# An antibody Fv against an AlpA family transcriptional regulator

An isoleucine on a helix near the C-terminus sits in the middle of this site on an AlpA family transcriptional regulator from Betaproteobacteria. The binder is an antibody Fv, numbered sequentially along each chain. All structures and binding outcomes here are computed, not measured.

Target sequence: MFSNKSETIPEALKNFDQLPDTANVRQPVVQALYACSPASVWRGVNAGRIPKPRKLSPRTTCWNVGELRAALIAAGNQGA

Starting design: VH: QVQLQESGPGLVKPSQTLSLTCSFSGFADKSNYFDLGWIRQPSGKGLEWLAYIWQDGDAYYNPSLKSRLTISKDTSKNQVSLKITSVTAADTAVYFCARATLRVFNYWGQGTLVTVSS VL: DIQMTQSTSSLSASVGDRVTITCRASQRINNKVAWYQQKPGKAVKLLIYYGSRLASGVPSRFSGSGSGTDYTLTISSLQQEDFATYFCQQTYNSTVTFGQGTKLEIK

The two are predicted to dock like this:
Amino acid sequence: MFSNKSETIPEALKNFDQLPDTANVRQPVVQALYACSPASVWRGVNAGRIPKPRKLSPRTTCWNVGELRAALIAAGNQGA
Amino acid sequence: QVQLQESGPGLVKPSQTLSLTCSFSGFADKSNYFDLGWIRQPSGKGLEWLAYIWQDGDAYYNPSLKSRLTISKDTSKNQVSLKITSVTAADTAVYFCARATLRVFNYWGQGTLVTVSS
Amino acid sequence: DIQMTQSTSSLSASVGDRVTITCRASQRINNKVAWYQQKPGKAVKLLIYYGSRLASGVPSRFSGSGSGTDYTLTISSLQQEDFATYFCQQTYNSTVTFGQGTKLEIK
């Protein structure tokens, strides 16, 4: 399952909240969830703050919804 | 550091409206997508969720209490408020304010005791 | 409504013991479980979320496991500071439901 809408942070979280853990989303959704640029997504992946993506096909990079949820909660714990 | 501080009346008479306020601070600049909520605990008993509110103002309520609850927020004052109408002795509890992401409550206030007594 | 049941209201154990606290959901919740520690006079503390993920700053002696409807919190070697009341919570849907709590007493 894929979602590629670009949304405000609150809308992105509400739409994301409706997805099953087994779903996958593409980079624009990850950018909305973390409120960051394309480059910042990849810096976050390299630093371990954002989960590593997976390849659905050779040209399709996606992120697992369940892993992103856990990472968002962890980011909130470090937000102080 | 993240801080949550509850403020309440201490003592409320039956049939009155209980009003609670939570002041919060220390949230990171980019953590604008957390929820704020209220949980209560009667003496010697478990935790009972009351309500939470999203950043955009959408509110969610415990279905068994929904008709008596109103949660609201004032972003300019960094405050979230809860009102409980028509209180009885069953509403005597410690009331906690808590912050959540996706219903995981990662920061809690110390709680404030409210006693409902004639 | 998803009910969370902690059938054991209290446990006694000694420092160094391995302790397991159980929680059962009224339906399958796909590891959407959080565990909390409550001590008198202190804020409630998140220990575990999503069944098995350790919250920041929580000692590694705490772990969570389970699947389907049955979930556990384990303390691998009980310390003096671990006596407290422990609550499970489902995080599966838009409502919030806690278990009744399990008080852990140190012998």
């Amino acid at each position: 399952m894929f979602s590629n809408k670009s949304e405000t942070i609150p809308e992105a979280l509400k739409n994301f909240d409706q997805l099953p853990d087994t779903a996958n989303v593409r980079q624009p959704v990850v950018q909305a969830l973390y409120a960051c640029s394309p480059a910042s997504v990849w810096r976050g992946v390299n630093a371990g703050r954002i989960p590593k993506p997976r390849k659905l096909s050779p040209r399709t990079t996606c992120w697992n919804v369940g892993e992103l949820r856990a990472a968002l909660i962890a980011a909130g714990n470090q937000g102080a | 550091q993240v801080q949550l501080q509850e403020s309440g009346p201490g003592l409320v008479k039956p049939s009155q409206t209980l009003s609670l306020t939570c002041s919060f601070s220390g949230f990171a600049d980019k953590s604008n997508y957390f929820d704020l909520g209220w949980i209560r605990q009667p003496s010697g008993k478990g935790l009972e969720w009351l309500a939470y509110i999203w950043q955009d103002g959408d509110a969610y309520y415990n279905p068994s209490l929904k008709s008596r609850l109103t949660i609201s927020k004032d972003t300019s004052k960094n405050q979230v408020s809860l009102k409980i109408t028509s209180v009885t002795a069953a509403d005597t509890a410690v009331y906690f304010c808590a912050r959540a992401t996706l219903r995981v409550f990662n920061y809690w206030g110390q709680g404030t005791l409210v006693t409902v007594s004639s | 409504d998803i009910q969370m049941t902690q059938s054991t209201s209290s446990l006694s154990a000694s420092v160094g013991d391995r302790v397991t606290i159980t929680c059962r959901a009224s339906q399958r919740i796909n590891n959407k479980v959080a565990w909390y520690q409550q001590k008198p006079g202190k804020a409630v503390k998140l220990l575990i979320y999503y069944g098995s993920r350790l919250a920041s700053g929580v000692p590694s002696r705490f772990s969570g496991s389970g699947s389907g409807t049955d979930y556990t919190l384990t303390i691998s070697s009980l310390q003096q500071e671990d006596f407290a009341t422990y609550f499970c919570q489902q995080t599966y849907n838009s409502t919030v439901t806690f278990g009744q709590g399990t008080k852990l007493e140190i012998k």

That isoleucine, target Ile73, initially meets heavy Thr101, heavy Val104 and light Tyr49, while target Lys14, Asp17 and Asp21 form salt bridges with the binder. Each variant is built on the best design so far, the incumbent, and compared with it.

## Heavy CDR3 and CDR1

The heavy N106Y variant shows better predicted binding. In CDR-H3, Asn106 hydrogen-bonds to target Asn77; tyrosine gives up that bond but lies against both Gly76 and Asn77. Glycine leaves the helix backbone exposed, which may suit a flat ring. The pose also shifts, bringing heavy Leu102 against target Asp17 and giving light Ser56 a backbone hydrogen bond to Asn77. This variant becomes the incumbent.

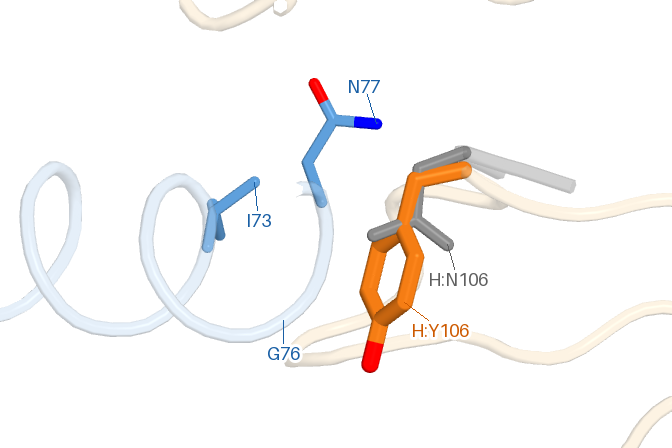
Heavy N106Y beside target Ile73, Gly76 and Asn77, with the old side chain gray, the new one orange and target residues blue. Only one of the repeated predictions is pictured each time, with dashes for its possible hydrogen bonds; the discussion ignores those that don't recur across predictions.

Here heavy Y106W and Y107H are examined together. Predicted binding is greatly diminished by them. In the incumbent, Tyr106 covers target Gly76 and Asn77, and Tyr107 hydrogen-bonds to the Asn77 backbone. The variant cannot be placed reliably, so its contacts are unknown. Tryptophan may be too bulky, or histidine too short to keep the bond.

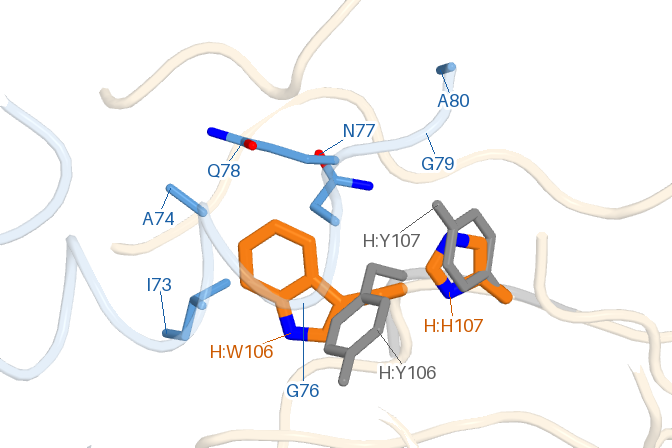
Heavy Y106W and Y107H laid onto the earlier pose, near target Gly76, Asn77 and Gly79.

Heavy R103E with Y106I sharply weakens modelled binding. Arg103 pairs with target Asp17, so glutamate would put like charges together, while isoleucine lacks the flat face Tyr106 presents to the helix. Either could explain why no dependable complex emerges.

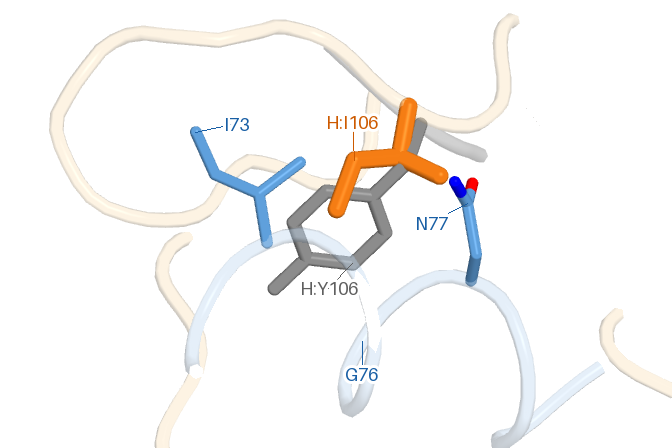
Heavy Y106I with target Ile73, Gly76 and Asn77.

For the heavy K30S and Y33E variant, computed binding deteriorates severely. Of these CDR-H1 residues, Lys30 has no steady partner, whereas Tyr33 rests against target Leu72. A carboxylate beside that leucine seems the likelier problem, though the changes are not separated and the variant's placement is uncertain.

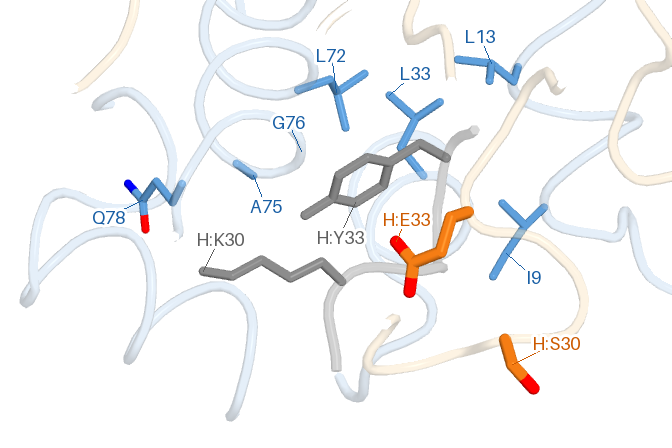
Heavy K30S and Y33E superimposed on the earlier pose, with target Ile9, Leu13, Leu33 and Leu72.

Heavy V104M is predicted to make the binder far inferior to the incumbent. Val104 in CDR-H3 sits directly against target Ile73, and with methionine no trustworthy pose is found. This single change suggests a space that fits a compact branched side chain but not a longer one.

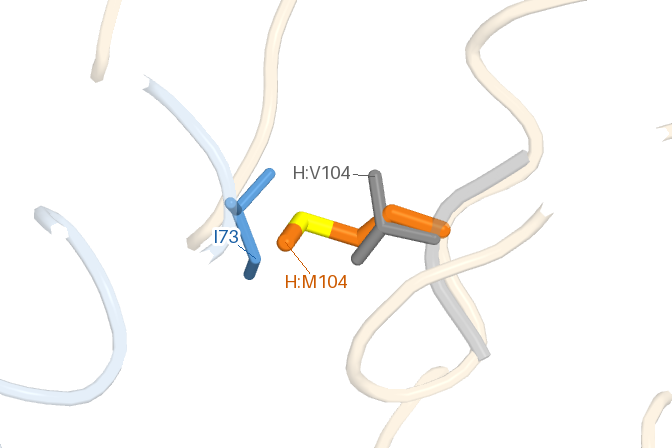
Heavy V104M laid onto the earlier pose beside target Ile73.

## The light chain and heavy CDR3

Given heavy T101W and light S56L, the variant is expected to fall far short of the incumbent. Thr101 nestles against target Leu72 and Ile73, where an indole may not fit. Ser56, in CDR-L2, makes a backbone hydrogen bond to target Asn77. Without a settled pose, the fate of either contact is unknown.

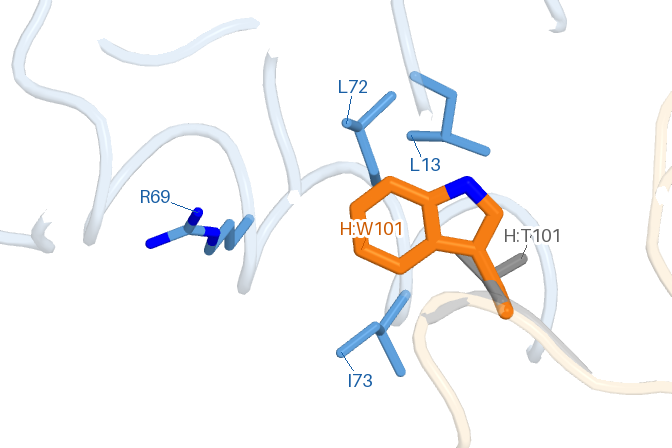
Heavy T101W overlaid on the earlier pose, with target Leu13, Arg69, Leu72 and Ile73.

The light N30T and Y50L variant shows much poorer predicted binding. Asn30 in CDR-L1 only grazes target Asp21, but Tyr50 in CDR-L2 spreads across Arg69, Ala70 and Ile73. Losing that broad ring is plausibly the larger cost, although no reliable structure confirms it.

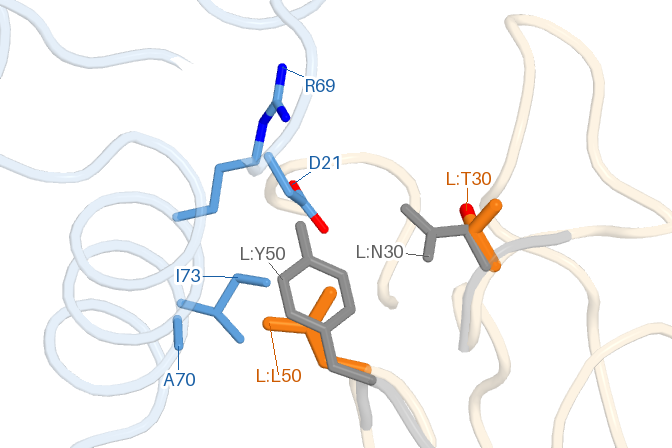
Light N30T and Y50L laid onto the earlier pose, with target Asp21, Arg69, Ala70 and Ile73.

Here light Y49R is examined. Modelled binding is greatly diminished by it. This framework tyrosine covers target Ala70 and Ile73, and the arginine variant has no well-defined placement. A charged group probably pays heavily for shedding water against such a nonpolar patch.

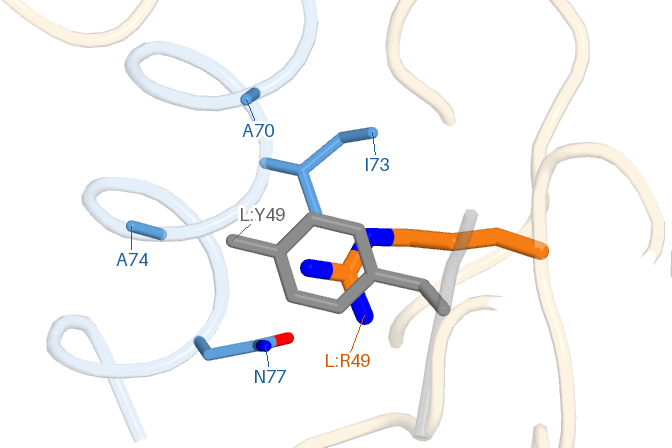
Light Y49R with target Ala70, Ile73, Ala74 and Asn77.

Heavy T101V weakens predicted binding. Valine touches target Leu72 and Ile73 just as threonine does, but the pose shifts: heavy Tyr33 leaves Leu72, and heavy Asp58 loses its packing against target Lys14. Since the two side chains are similar in shape, the hydroxyl may help position the loop.

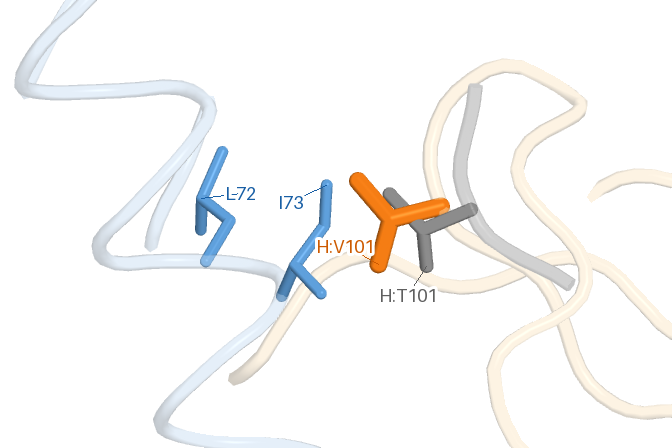
Heavy T101V beside target Leu72 and Ile73.

For the light K32V variant, computed binding deteriorates steeply. Lys32 in CDR-L1 forms a salt bridge with target Asp21, though it also lies near the like-charged Arg69. Valine can make neither interaction, and the variant finds no convincing pose, suggesting that the bridge outweighs the repulsion.

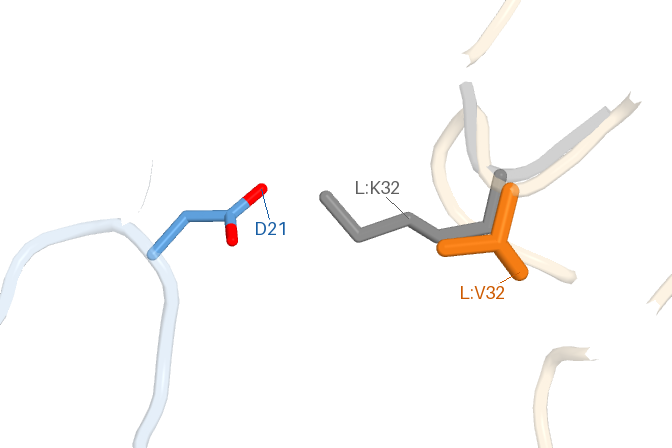
Light K32V superimposed on the earlier pose beside target Asp21.

## Heavy CDR2, CDR3 and the rim

Heavy W54K with D56R is predicted to make the binder superior to the incumbent. Before, Trp54 lies against target Leu13 and Lys14, while Asp56 touches Pro10 and pairs with Lys14. Afterwards, both new CDR-H2 residues form salt bridges with target Asp17, and Arg56 meets Leu13.

The pose shifts too. Heavy Tyr33 reaches target Phe16 and hydrogen-bonds to Asp17, and heavy Asn32 bonds backbone to backbone with target Leu33. Heavy Asp58 leaves Lys14, and heavy Leu102 leaves Leu13. Positive charge near Asp17 may drive this reseating, but neither change can be credited alone. Both enter the incumbent.

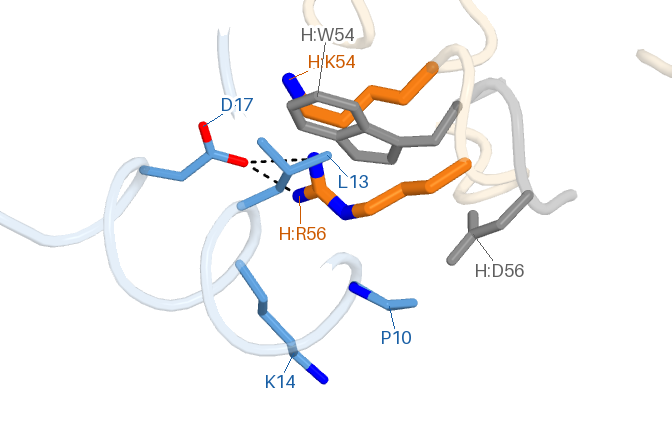
Heavy W54K and D56R with target Pro10, Leu13, Lys14 and Asp17.

Given heavy T101I, the variant is expected to fall short of the incumbent. Isoleucine keeps the contacts with target Leu72 and Ile73, but packing elsewhere changes. Among the differences, heavy Tyr106 gains Ile73 while heavy Leu102 and light Tyr50 lose it, and heavy Arg56 leaves target Leu13. Taken with valine, this suggests that the position prefers a small polar side chain to extra hydrocarbon.

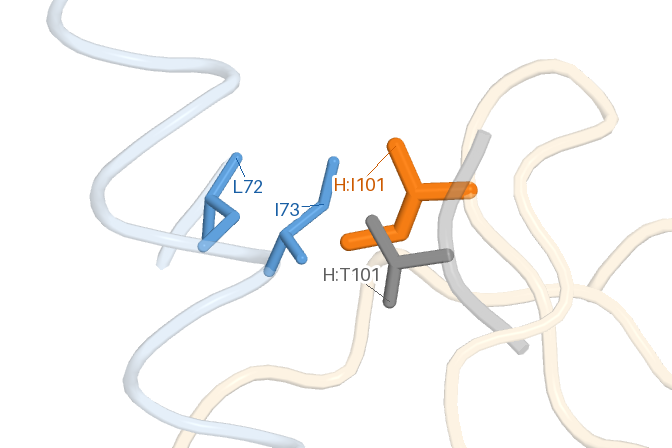
Heavy T101I beside target Leu72 and Ile73.

The heavy Y107T and light S56M variant shows essentially unchanged predicted binding. Tyr107 hydrogen-bonds to the backbone of target Asn77 and Gly79, whereas threonine merely brushes Ala80. Met56 retains the backbone bond to Asn77 and adds contact with target Gln78. Loss and gain may cancel, or both may matter little. The incumbent stays.

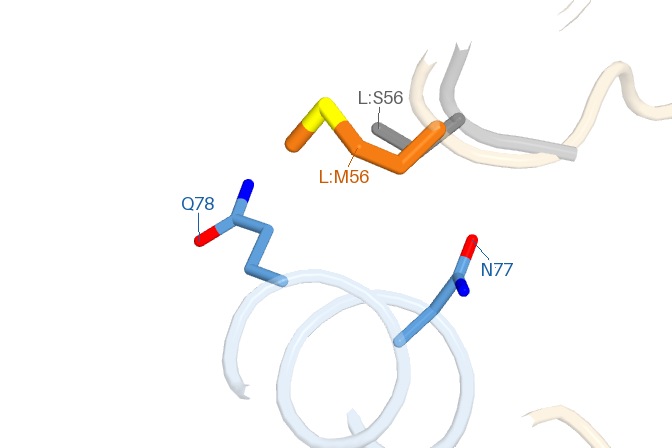
Light S56M with target Asn77 and Gln78.

Here heavy K54W and L102A are examined. Predicted binding is greatly enhanced by them. Position 54 exchanges its salt bridge for a ring lying against target Leu13 and Asp17. Leu102 contacts target Arg69 and Ile73, whereas alanine scarcely reaches Ile73. Elsewhere, heavy Arg103 gains a salt bridge with Asp17 and heavy Asn32 meets target Ile9, while heavy Arg56 leaves Leu13. The returning tryptophan may supply better packing while alanine lets CDR-H3 settle, but their shares are unresolved. Both are carried forward.

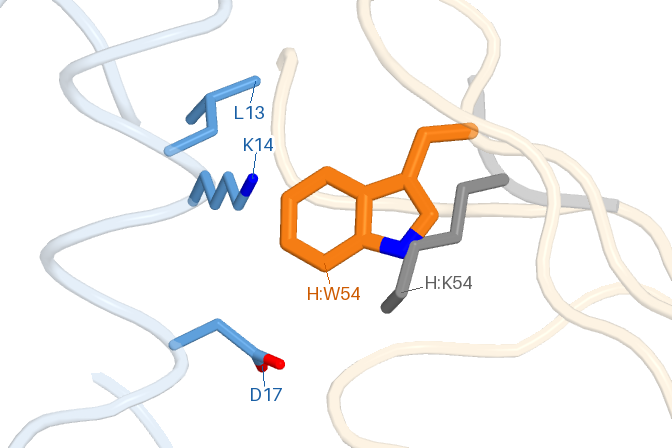
Heavy K54W with target Leu13, Lys14 and Asp17.

Heavy K30F with light K32N severely weakens modelled binding. Heavy Lys30 only skims target Tyr34 and Ala35, while light Lys32 pairs with Asp21. No reliable complex results. As with K32V, the missing charge is a plausible cause, though phenylalanine may contribute.

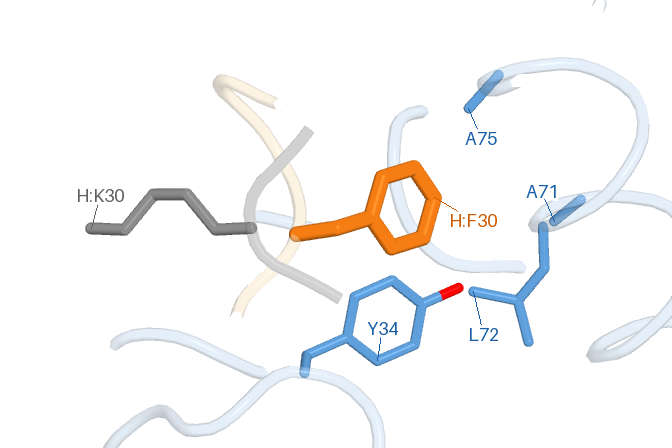
Heavy K30F with target Tyr34, Ala71, Leu72 and Ala75.

For the heavy W54S and Y106R variant, computed binding deteriorates greatly. Serine holds none of the tryptophan's contacts with target Leu13 and Asp17. Arg106 hydrogen-bonds to the backbone of target Ile73 instead of covering Gly76 and Asn77. Heavy Arg56 gains target Lys14, but heavy Asn32 loses Ile9 and Leu13, and heavy Val2 loses Ala80. The new contacts apparently cannot replace two aromatic surfaces.

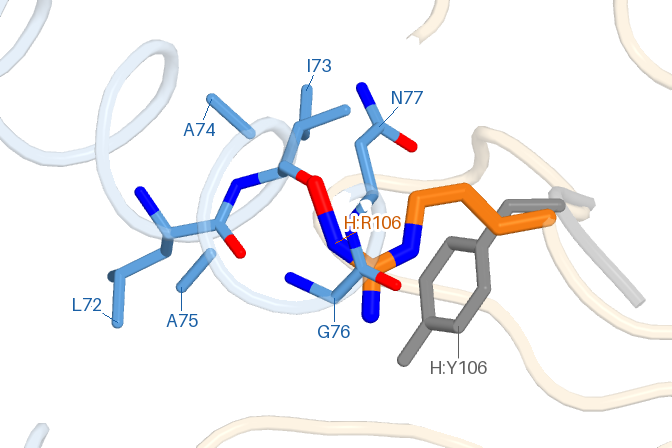
Heavy Y106R with target residues Leu72 through Asn77.

## The interface as a whole

The best design is the incumbent formed by heavy K54W and L102A. It differs from the start by heavy D56R, L102A and N106Y, and is predicted to bind far better, with a confidently modelled interface.

Final design: VH: QVQLQESGPGLVKPSQTLSLTCSFSGFADKSNYFDLGWIRQPSGKGLEWLAYIWQRGDAYYNPSLKSRLTISKDTSKNQVSLKITSVTAADTAVYFCARATARVFYYWGQGTLVTVSS VL: DIQMTQSTSSLSASVGDRVTITCRASQRINNKVAWYQQKPGKAVKLLIYYGSRLASGVPSRFSGSGSGTDYTLTISSLQQEDFATYFCQQTYNSTVTFGQGTKLEIK

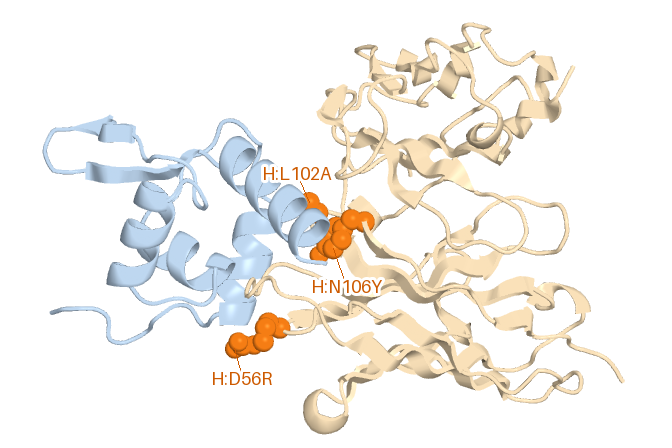
The final complex, with the target pale blue, the binder pale orange and side chains that differ from the start as orange spheres.

The predictions favor a close fit around target Ile73: small polar Thr101 and compact Val104 from the heavy chain, with aromatic Tyr49 and Tyr50 from the light. Heavy Tyr106 suits target Gly76 and Asn77, and light Lys32 supplies a positive charge for Asp21.

Around target Leu13 and Asp17, they favor aromatic heavy Tyr33 and Trp54 with positive Arg103, accompanied by heavy Arg56 and a small Ala102, although this evidence comes from paired changes. Heavy 107 and light 56 tolerate at least one joint substitution.

The predictions argue against larger or more hydrophobic residues at heavy 101, a longer chain at heavy 104, charges against the nonpolar helix face, and removing the positive partners of target Asp17 and Asp21.